User: The target is a SagB family peptide dehydrogenase from Actinomycetes.

Target sequence: GPGPRRSAPARPRRPRPDRARRSIRAHDDAHPITLDRLAEFLYRVQATRPAGQHDGIEVGHRPYPGGGGLYELEIYPLVLSCAGLSPGLYHYDGTAHQLRLLAPAGPLTERMAGYARAAAAMAGPPQVLLVITARVGRLMWKYEGIGYPMILKHSGVLTELMYLVATAMGLAPCALGSGDSAAFAELSGVDPLAEPAVADFALGSAPPREPR

Starting minibinder: GLSNVELFRKVLEYAAENASEDDELVYEALKLLLAKILRQLDKDERKELAEIIKEIIEKVEKKKNPNYRLIDTLKEMLKMIAAYDEREEKRAQ

The two are predicted to dock like this:
């Protein structure tokens, strides 16, 4: 076996950054996320009203955009391991609260899984990879001329919401710095010029933690 | 799963312990979550949520280094609930 580790000299404890433990980069593959849990997560972060509906329910200054929603953003779950749901690429329809299969598992889903594993620094592929896209034309209709800065802000806010909801649900959240956009476009058939992928987010069941 | 009120309590408790004043996107995400949930809550649940928000404000105010950005956001969220309640009262008449 390996030799004993030499202990380092004592150093003053450093304050923990406020966000030091946001990501959980390990998934409990013995108990993968269930369809019920995935559906609950998606509902809480993305359920939306039908396109073209407007409500004036805002309080105070401008609340988060679109009167309670990020209506230009779409979520495409790449399901790799989920109890109750076959592997494949899905689109989440937030109006109907439904997952629609776009493509079954195959070489492109495996390629996306490998990329996500590396980007998240995980020992194995994530149980679910959420690809977030932005419908550029829908945003330009609403925000004429400032669409791209708003896309970046909106995707960031959705990512933060995903962290908050996943953490509250006891799931394992991890935003990724990059994604395999070419594989996603080929697999999904989504036009990357009209609806570019703007963020990737790994999600799965959290491993058991030590008793508190 | 969790009820909407229980979920929101867990989110607020996490933010109270972990958000820094410079986390601009977190505060926008909190307001977005509230906006999504309000239409799903009945009057008793909205009252309960408002009391939870007040509890969190008090807890944060008592810390050594209060996160005043979070406190201001929580106060804004109380105003959002109150405005929603006022609109629902008018519709019920």
């Amino acid at each position: 076996g390996p030799g004993p580790r030499r202990s380092a000299p004592a150093r003053p404890r450093r304050p923990r950054p406020d966000r030091a433990r946001r990501s959980i980069r390990a998934h409990d593959d013995a108990h993968p996320i269930t369809l019920d849990r995935l559906a609950e997560f998606l509902y809480r972060v993305q359920a939306t009203r039908p396109a073209g509906q407007h409500d004036g329910i805002e309080v105070g200054h401008r609340p988060y955009p679109g009167g309670g929603g990020l209506y230009e953003l779409e979520i495409y779950p790449l399901v790799l391991s989920c109890a109750g749901l076959s592997p494949g690429l899905y689109h989440y329809d937030g109006t109907a609260h439904q997952l629609r299969l776009l493509a079954p598992a195959g070489p492109l889903t495996e390629r996306m899984a490998g990329y996500a594993r590396a980007a998240a620094a995980m020992a194995g592929p994530p149980q679910v990879l959420l690809v977030i896209t932005a419908r550029v034309g829908r945003l330009m209709w609403k925000y004429e001329g400032i669409g791209y800065p708003m896309i970046l802000k909106h995707s960031g806010v959705l990512t933060e919401l995903m962290y908050l909801v996943a953490t509250a649900m006891g799931l394992a959240p991890c935003a990724l710095g990059s994604g395999d956009s070419a594989a996603f476009a080929e697999l999904s058939g989504v036009d990357p010029l009209a609806e570019p992928a703007v963020a990737d987010f790994a999600l799965g069941s959290a491993p058991p933690r030590e008793p508190r | 799963g969790l009820s909407n009120v229980e979920l929101f309590r867990k989110v607020l408790e996490y933010a109270a312990e972990n958000a820094s004043e410079d986390d601009e996107l977190v505060y926008e995400a909190l307001k977005l979550l509230l906006a999504k949930i309000l239409r799903q809550l009945d009057k008793d649940e909205r009252k309960e949520l408002a009391e939870i928000i007040k509890e969190i404000i008090e807890k944060v105010e008592k810390k050594k280094n209060p996160n005043y950005r979070l406190i201001d956001t929580l106060k804004e969220m109380l105003k959002m609930i109150a405005a929603y309640d006022e609109r629902e009262e008018k519709r019920a008449q």

All structures and binding effects here are predicted by models, not measured in experiments.

The binder's Lys10 touches target Ala168, and its Ala29 sits against target Glu160 and Leu161. What do K10E and A29L do?

Advisor: They are expected to reduce affinity greatly. No reliable binding pose emerges. Leucine may be too large for the space at 29, though the charge reversal could also matter.

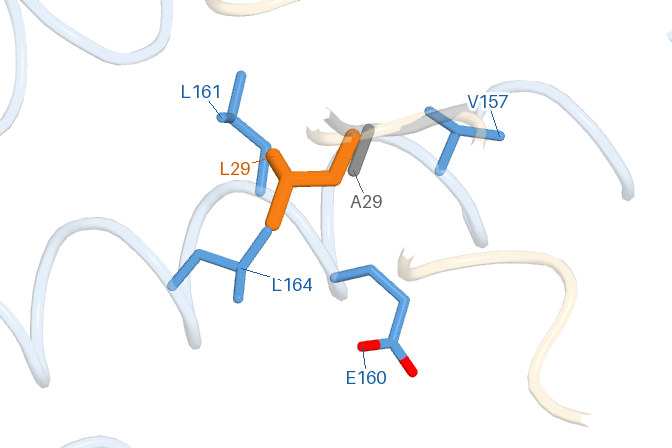
A29L overlaid on the earlier pose, with the old side chain gray, the new one orange, and target residues including Glu160 and Leu161 blue. Dashes in these pictures mark polar contacts in a single prediction; some don't hold up in repeat predictions, and the text doesn't count them.

User: In binder helix 2, Leu30 grazes target Leu164 and Ala35 has no stable contact. What about L30F with A35Y?

Advisor: A large reduction in affinity is expected. Phe30 rests on target Leu164 and Tyr35 brushes target Tyr71. These contacts don't explain the loss.

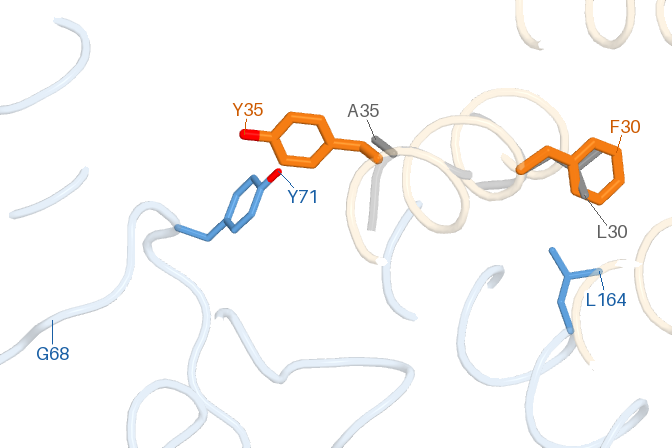
L30F and A35Y near target Gly68, Tyr71 and Leu164.

User: The backbone of binder Leu2 hydrogen-bonds to target Arg44, while Leu25 lies against target Gly156. How do L2H and L25T fare?

Advisor: This variant is expected to reduce affinity sharply. Thr25 reaches target Gly156, Val157 and Glu160, but the binder shifts and His2 loses the hydrogen bond, which may loosen that end.

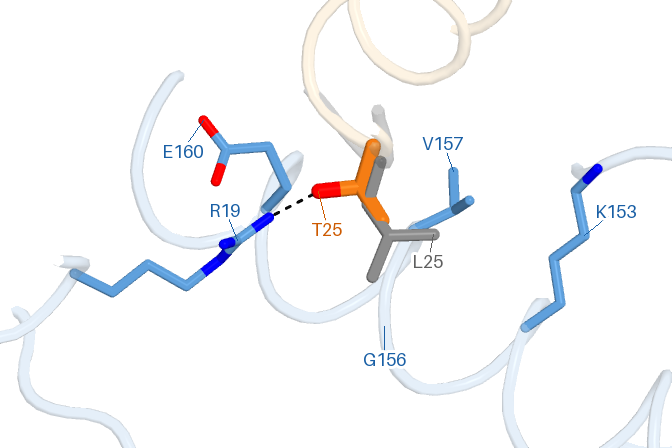
L25T beside target Gly156, Val157 and Glu160.

User: And V11L with A83I? Val11 in helix 1 contacts target Leu164, while Ala83 in helix 4 has no lasting partner.

Advisor: Affinity is expected to fall steeply. Leu11 adds target Ala168, and Ile83 stays unengaged. The binder moves, losing contacts from its Leu7, Leu32 and Lys36, so extra bulk at 11 may unseat it.

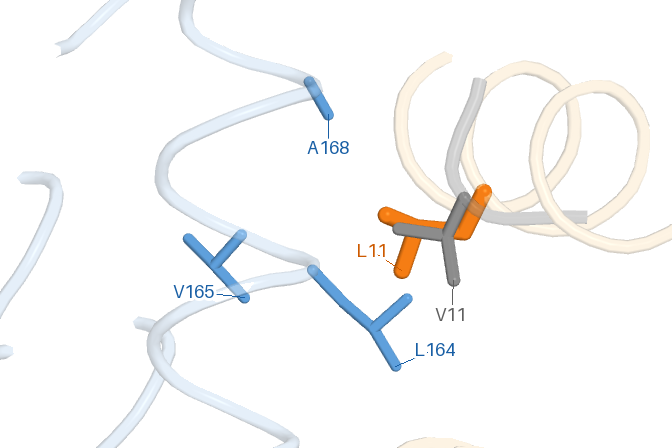
V11L with target Leu164, Val165 and Ala168.

User: Binder Lys36 leans on target Val45, and Met80 has no regular contact. What happens with K36L and M80L?

Advisor: They are expected to reduce affinity. Leu36 keeps target Val45 and Leu80 skims target Ile57, leaving no obvious cause.

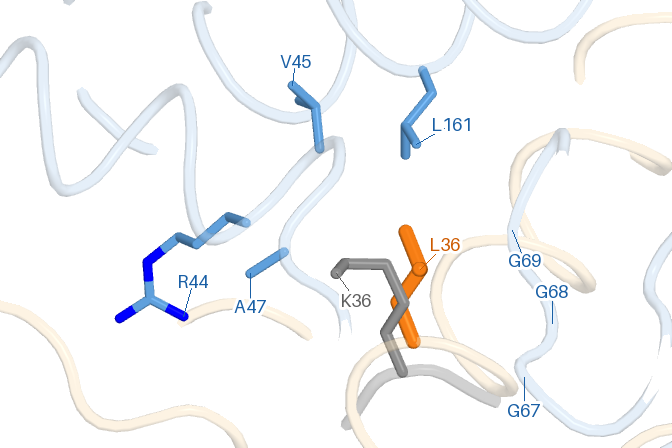
K36L near target Arg44, Val45 and Ala47.

User: What about V11Y, at the contact with target Leu164, plus R87Y at an unengaged position in helix 4?

Advisor: Reduced affinity is expected. Tyr11 spans target Leu164, Val165 and Ala168, and Tyr87 meets target Asp55. However, the binder repositions and loses its Leu2 hydrogen bond and some helix 2 packing. Again, a larger residue at 11 may displace other contacts.

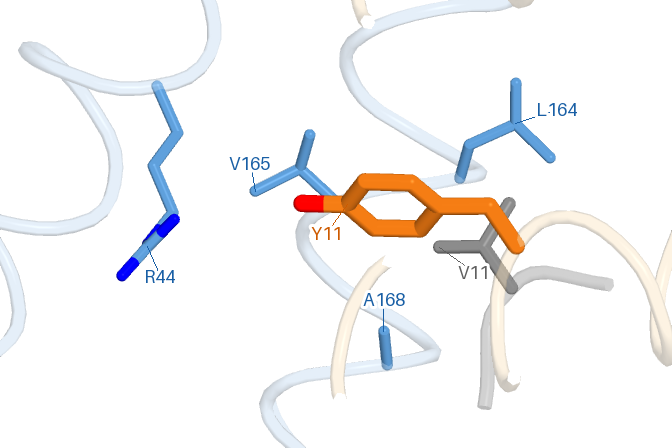
V11Y among target Arg44, Leu164, Val165 and Ala168.

User: Binder Tyr14 rests on target Thr167, and Arg39 has no consistent partner. What do Y14H and R39Q change?

Advisor: Affinity is expected to stay about the same, so the starting design remains the running best. His14 retains target Thr167 and Gln39 remains free, suggesting a smaller ring suffices at 14.

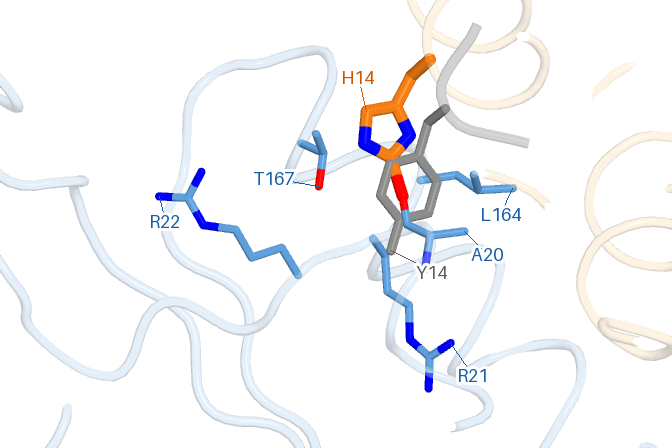
Y14H near target Ala20, Leu164 and Thr167.

User: Binder Leu25 touches target Gly156, while Gln40 both packs against and hydrogen-bonds to target Tyr43. How about L25N and Q40D?

Advisor: The pair is expected to enhance affinity, and this variant becomes the running best. Asn25 contacts target Gly156, Val157 and Glu160. Asp40 keeps the hydrogen bond and adds a salt bridge to target Arg49, while binder Val26 and Arg39 gain packing. The charge pairing plausibly helps, but neither substitution is tested alone.

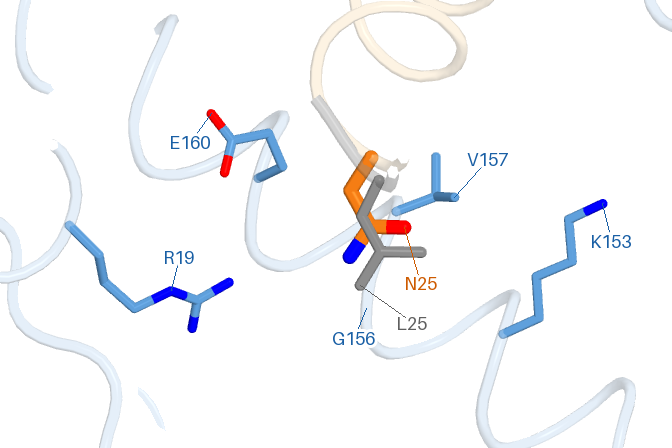
L25N beside target Gly156, Val157 and Glu160.

User: In the binder's loops, Leu2 bonds through its backbone to target Arg44, and Leu41 lacks a stable contact. What follows from L2M and L41T?

Advisor: Enhanced affinity is expected, and both substitutions join the running best. Met2 makes backbone hydrogen bonds to target Glu40 and Arg44, while Thr41 stays unengaged. The N-terminus may be better anchored, although Thr41 could act indirectly, since neighboring Asp40 now also packs against target Tyr43.

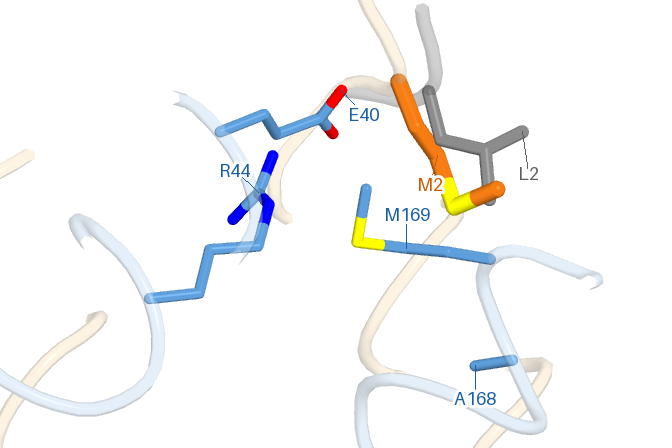
L2M with target Glu40, Arg44, Ala168 and Met169.

User: Binder Val26 touches target Glu160 and Leu164, and Ala29 touches target Glu160 and Leu161. What about V26Y with A29Y?

Advisor: They are expected to reduce affinity severely. The binder cannot be placed with confidence, probably because two large rings crowd a close-fitting helix face.

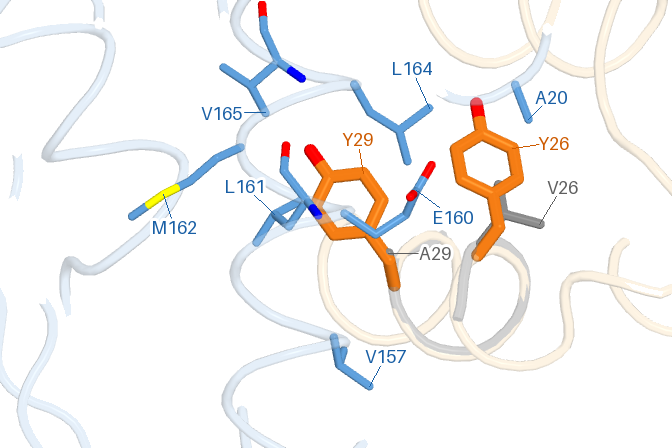
V26Y and A29Y overlaid on the earlier pose, near target Glu160, Leu161 and Leu164.

User: And K10V with L33Q? Lys10 contacts target Ala168, and Leu33 contacts target Leu161.

Advisor: A large drop in affinity is predicted, with no dependable pose. Polar glutamine may suit that hydrophobic contact poorly. Still, both variants replacing Lys10 lose their pose, so the lysine may matter too.

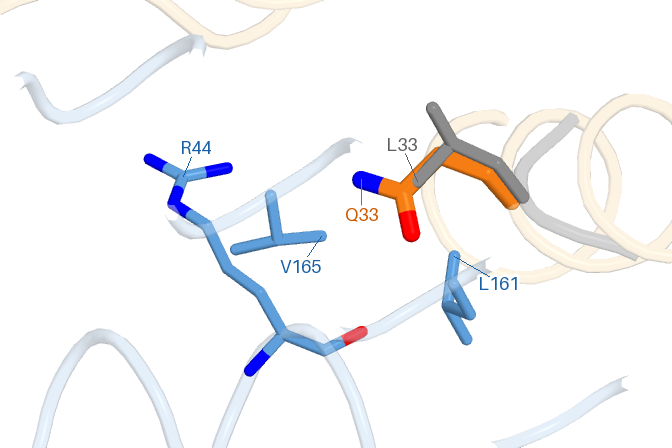
L33Q near target Arg44, Leu161 and Val165.

User: Binder Ala29 faces target Glu160 and Leu161, and Leu32 nestles against target Leu70 and Leu161. How do A29I and L32E fare?

Advisor: This variant is expected to reduce affinity greatly. Ile29 additionally reaches target Val157 and Leu164, but the pose changes and Glu32 lies against target Tyr64 and Pro65 instead. Binder Asn25, Val26 and Glu28 each lose packing. Crowding at 29 and charge at a hydrophobic site could both contribute.

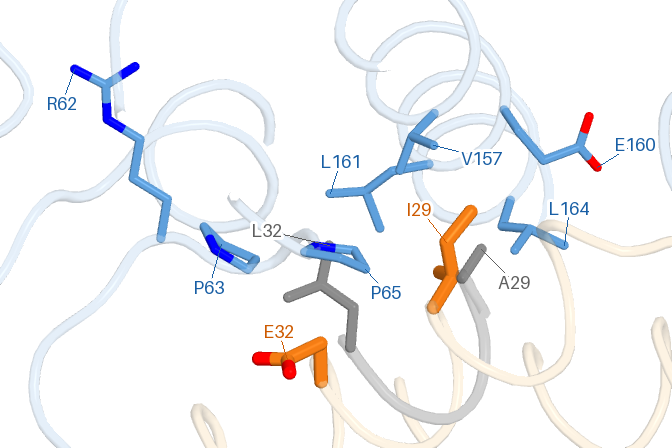
A29I and L32E with target Pro65, Glu160 and Leu161.

User: In the running best, Ala35 contacts target Tyr64, and Arg39 grazes target Ala47, Thr48 and Arg49. What do A35G and R39I do?

Advisor: Little change in affinity is expected, and neither is kept. Gly35 loses its contact while Ile39 settles against target Arg49, so the effects may cancel or both be small.

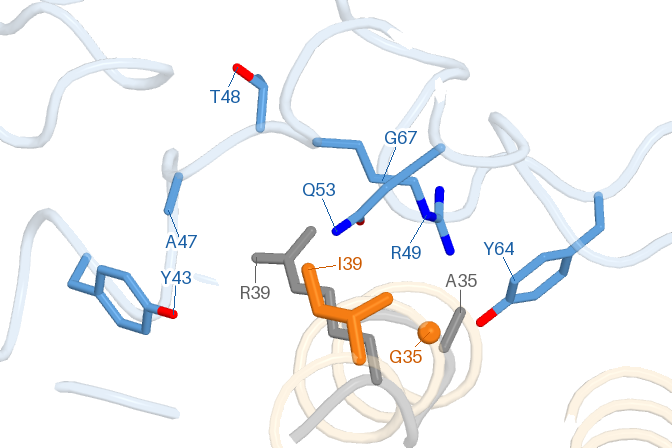
A35G and R39I near target Arg49 and Tyr64.

User: What about R39Y at that same glancing contact, with R87I at the unengaged binder Arg87?

Advisor: Predicted affinity is essentially unchanged, so the running best stands. Tyr39 contacts target Arg49 and Gly67 and makes a backbone hydrogen bond to that arginine, while Ile87 stays free. Other contacts appear too, including a salt bridge from binder Asp22 to target Arg16. Why they bring no gain is unclear.

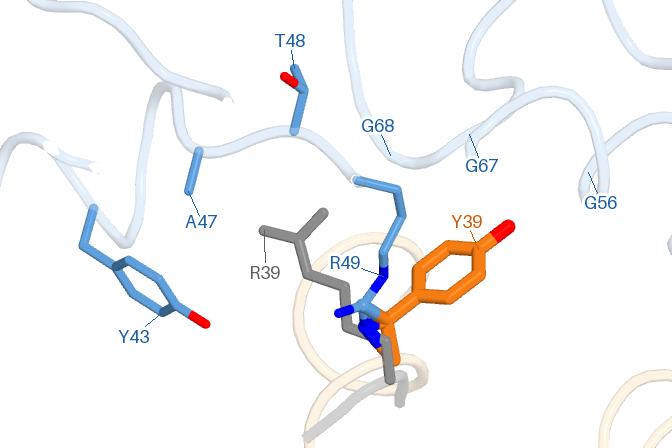
R39Y beside target Arg49 and Gly67.

User: Binder Asn4 hydrogen-bonds to target Arg44, and Ala29 meets target Glu160 and Leu161. What happens with N4Y and A29I?

Advisor: They are expected to reduce affinity sharply. No trustworthy pose results. Bulk at 29 is again a suspect, as is losing asparagine's hydrogen bond.

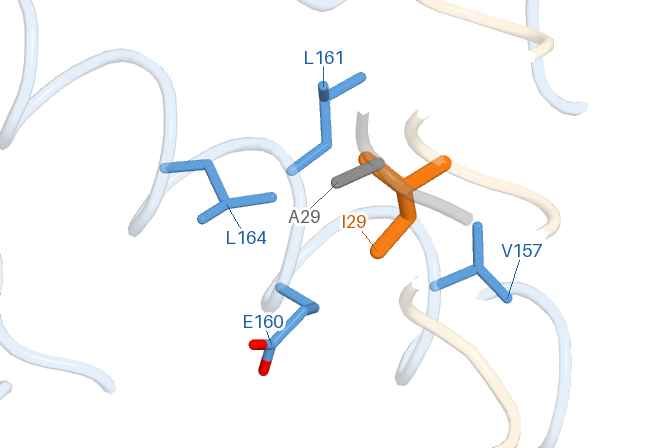
A29I among target Val157, Glu160, Leu161 and Leu164.

User: Binder Tyr14 now touches target Ala20 and Thr167, and Asn18 touches target Arg19. How about Y14H with N18Y?

Advisor: Affinity is expected to hold roughly steady, and neither substitution is carried forward. His14 keeps only target Thr167, and Tyr18 has no lasting partner, suggesting the contacts with this target loop contribute little.

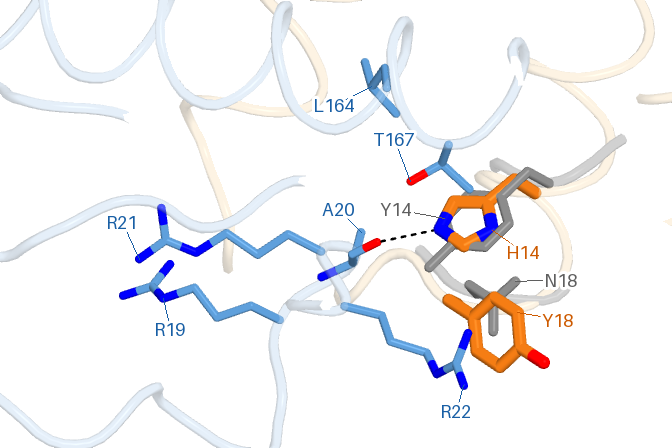
Y14H and N18Y near target Arg19, Ala20 and Thr167.

User: Which design is best overall?

Advisor: The one carrying L2M, L25N, Q40D and L41T. Together they are expected to enhance affinity greatly over the start, and the interface is confidently predicted.

Final sequence: GMSNVELFRKVLEYAAENASEDDENVYEALKLLLAKILRDTDKDERKELAEIIKEIIEKVEKKKNPNYRLIDTLKEMLKMIAAYDEREEKRAQ

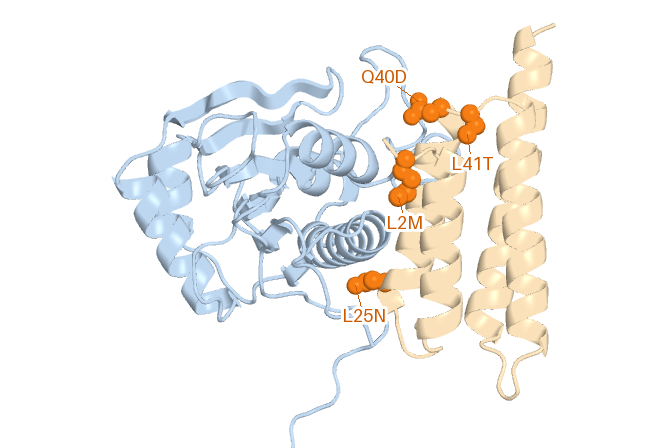
The final complex, with the target pale blue, the binder pale orange and the substituted side chains as orange spheres.

User: What does this target want from a binder?

Advisor: The predictions favor a close fit of binder helix 2 against target Val157, Glu160, Leu161 and Leu164, using compact Val26, tiny Ala29 and hydrophobic leucines at 30, 32 and 33. On helix 1, they favor keeping Val11 against target Leu164 and Lys10 against target Ala168.

Around that core, they favor polar anchors: the Met2 backbone and Asn4 at target Arg44, Asn25 at the backbone of target Gly156, Lys36 at the backbone of target Ala47, and acidic Asp40 near target Tyr43 and Arg49. Binder position 14 accepts either tyrosine or histidine, and 39 tolerates varied side chains.

They disfavor enlarging binder positions 11 or 29, adding rings at 26 or 30, and putting polar or charged groups at 32 or 33. Because the substitutions come in pairs, each of these preferences is an inference, with the most consistent support for keeping position 29 small.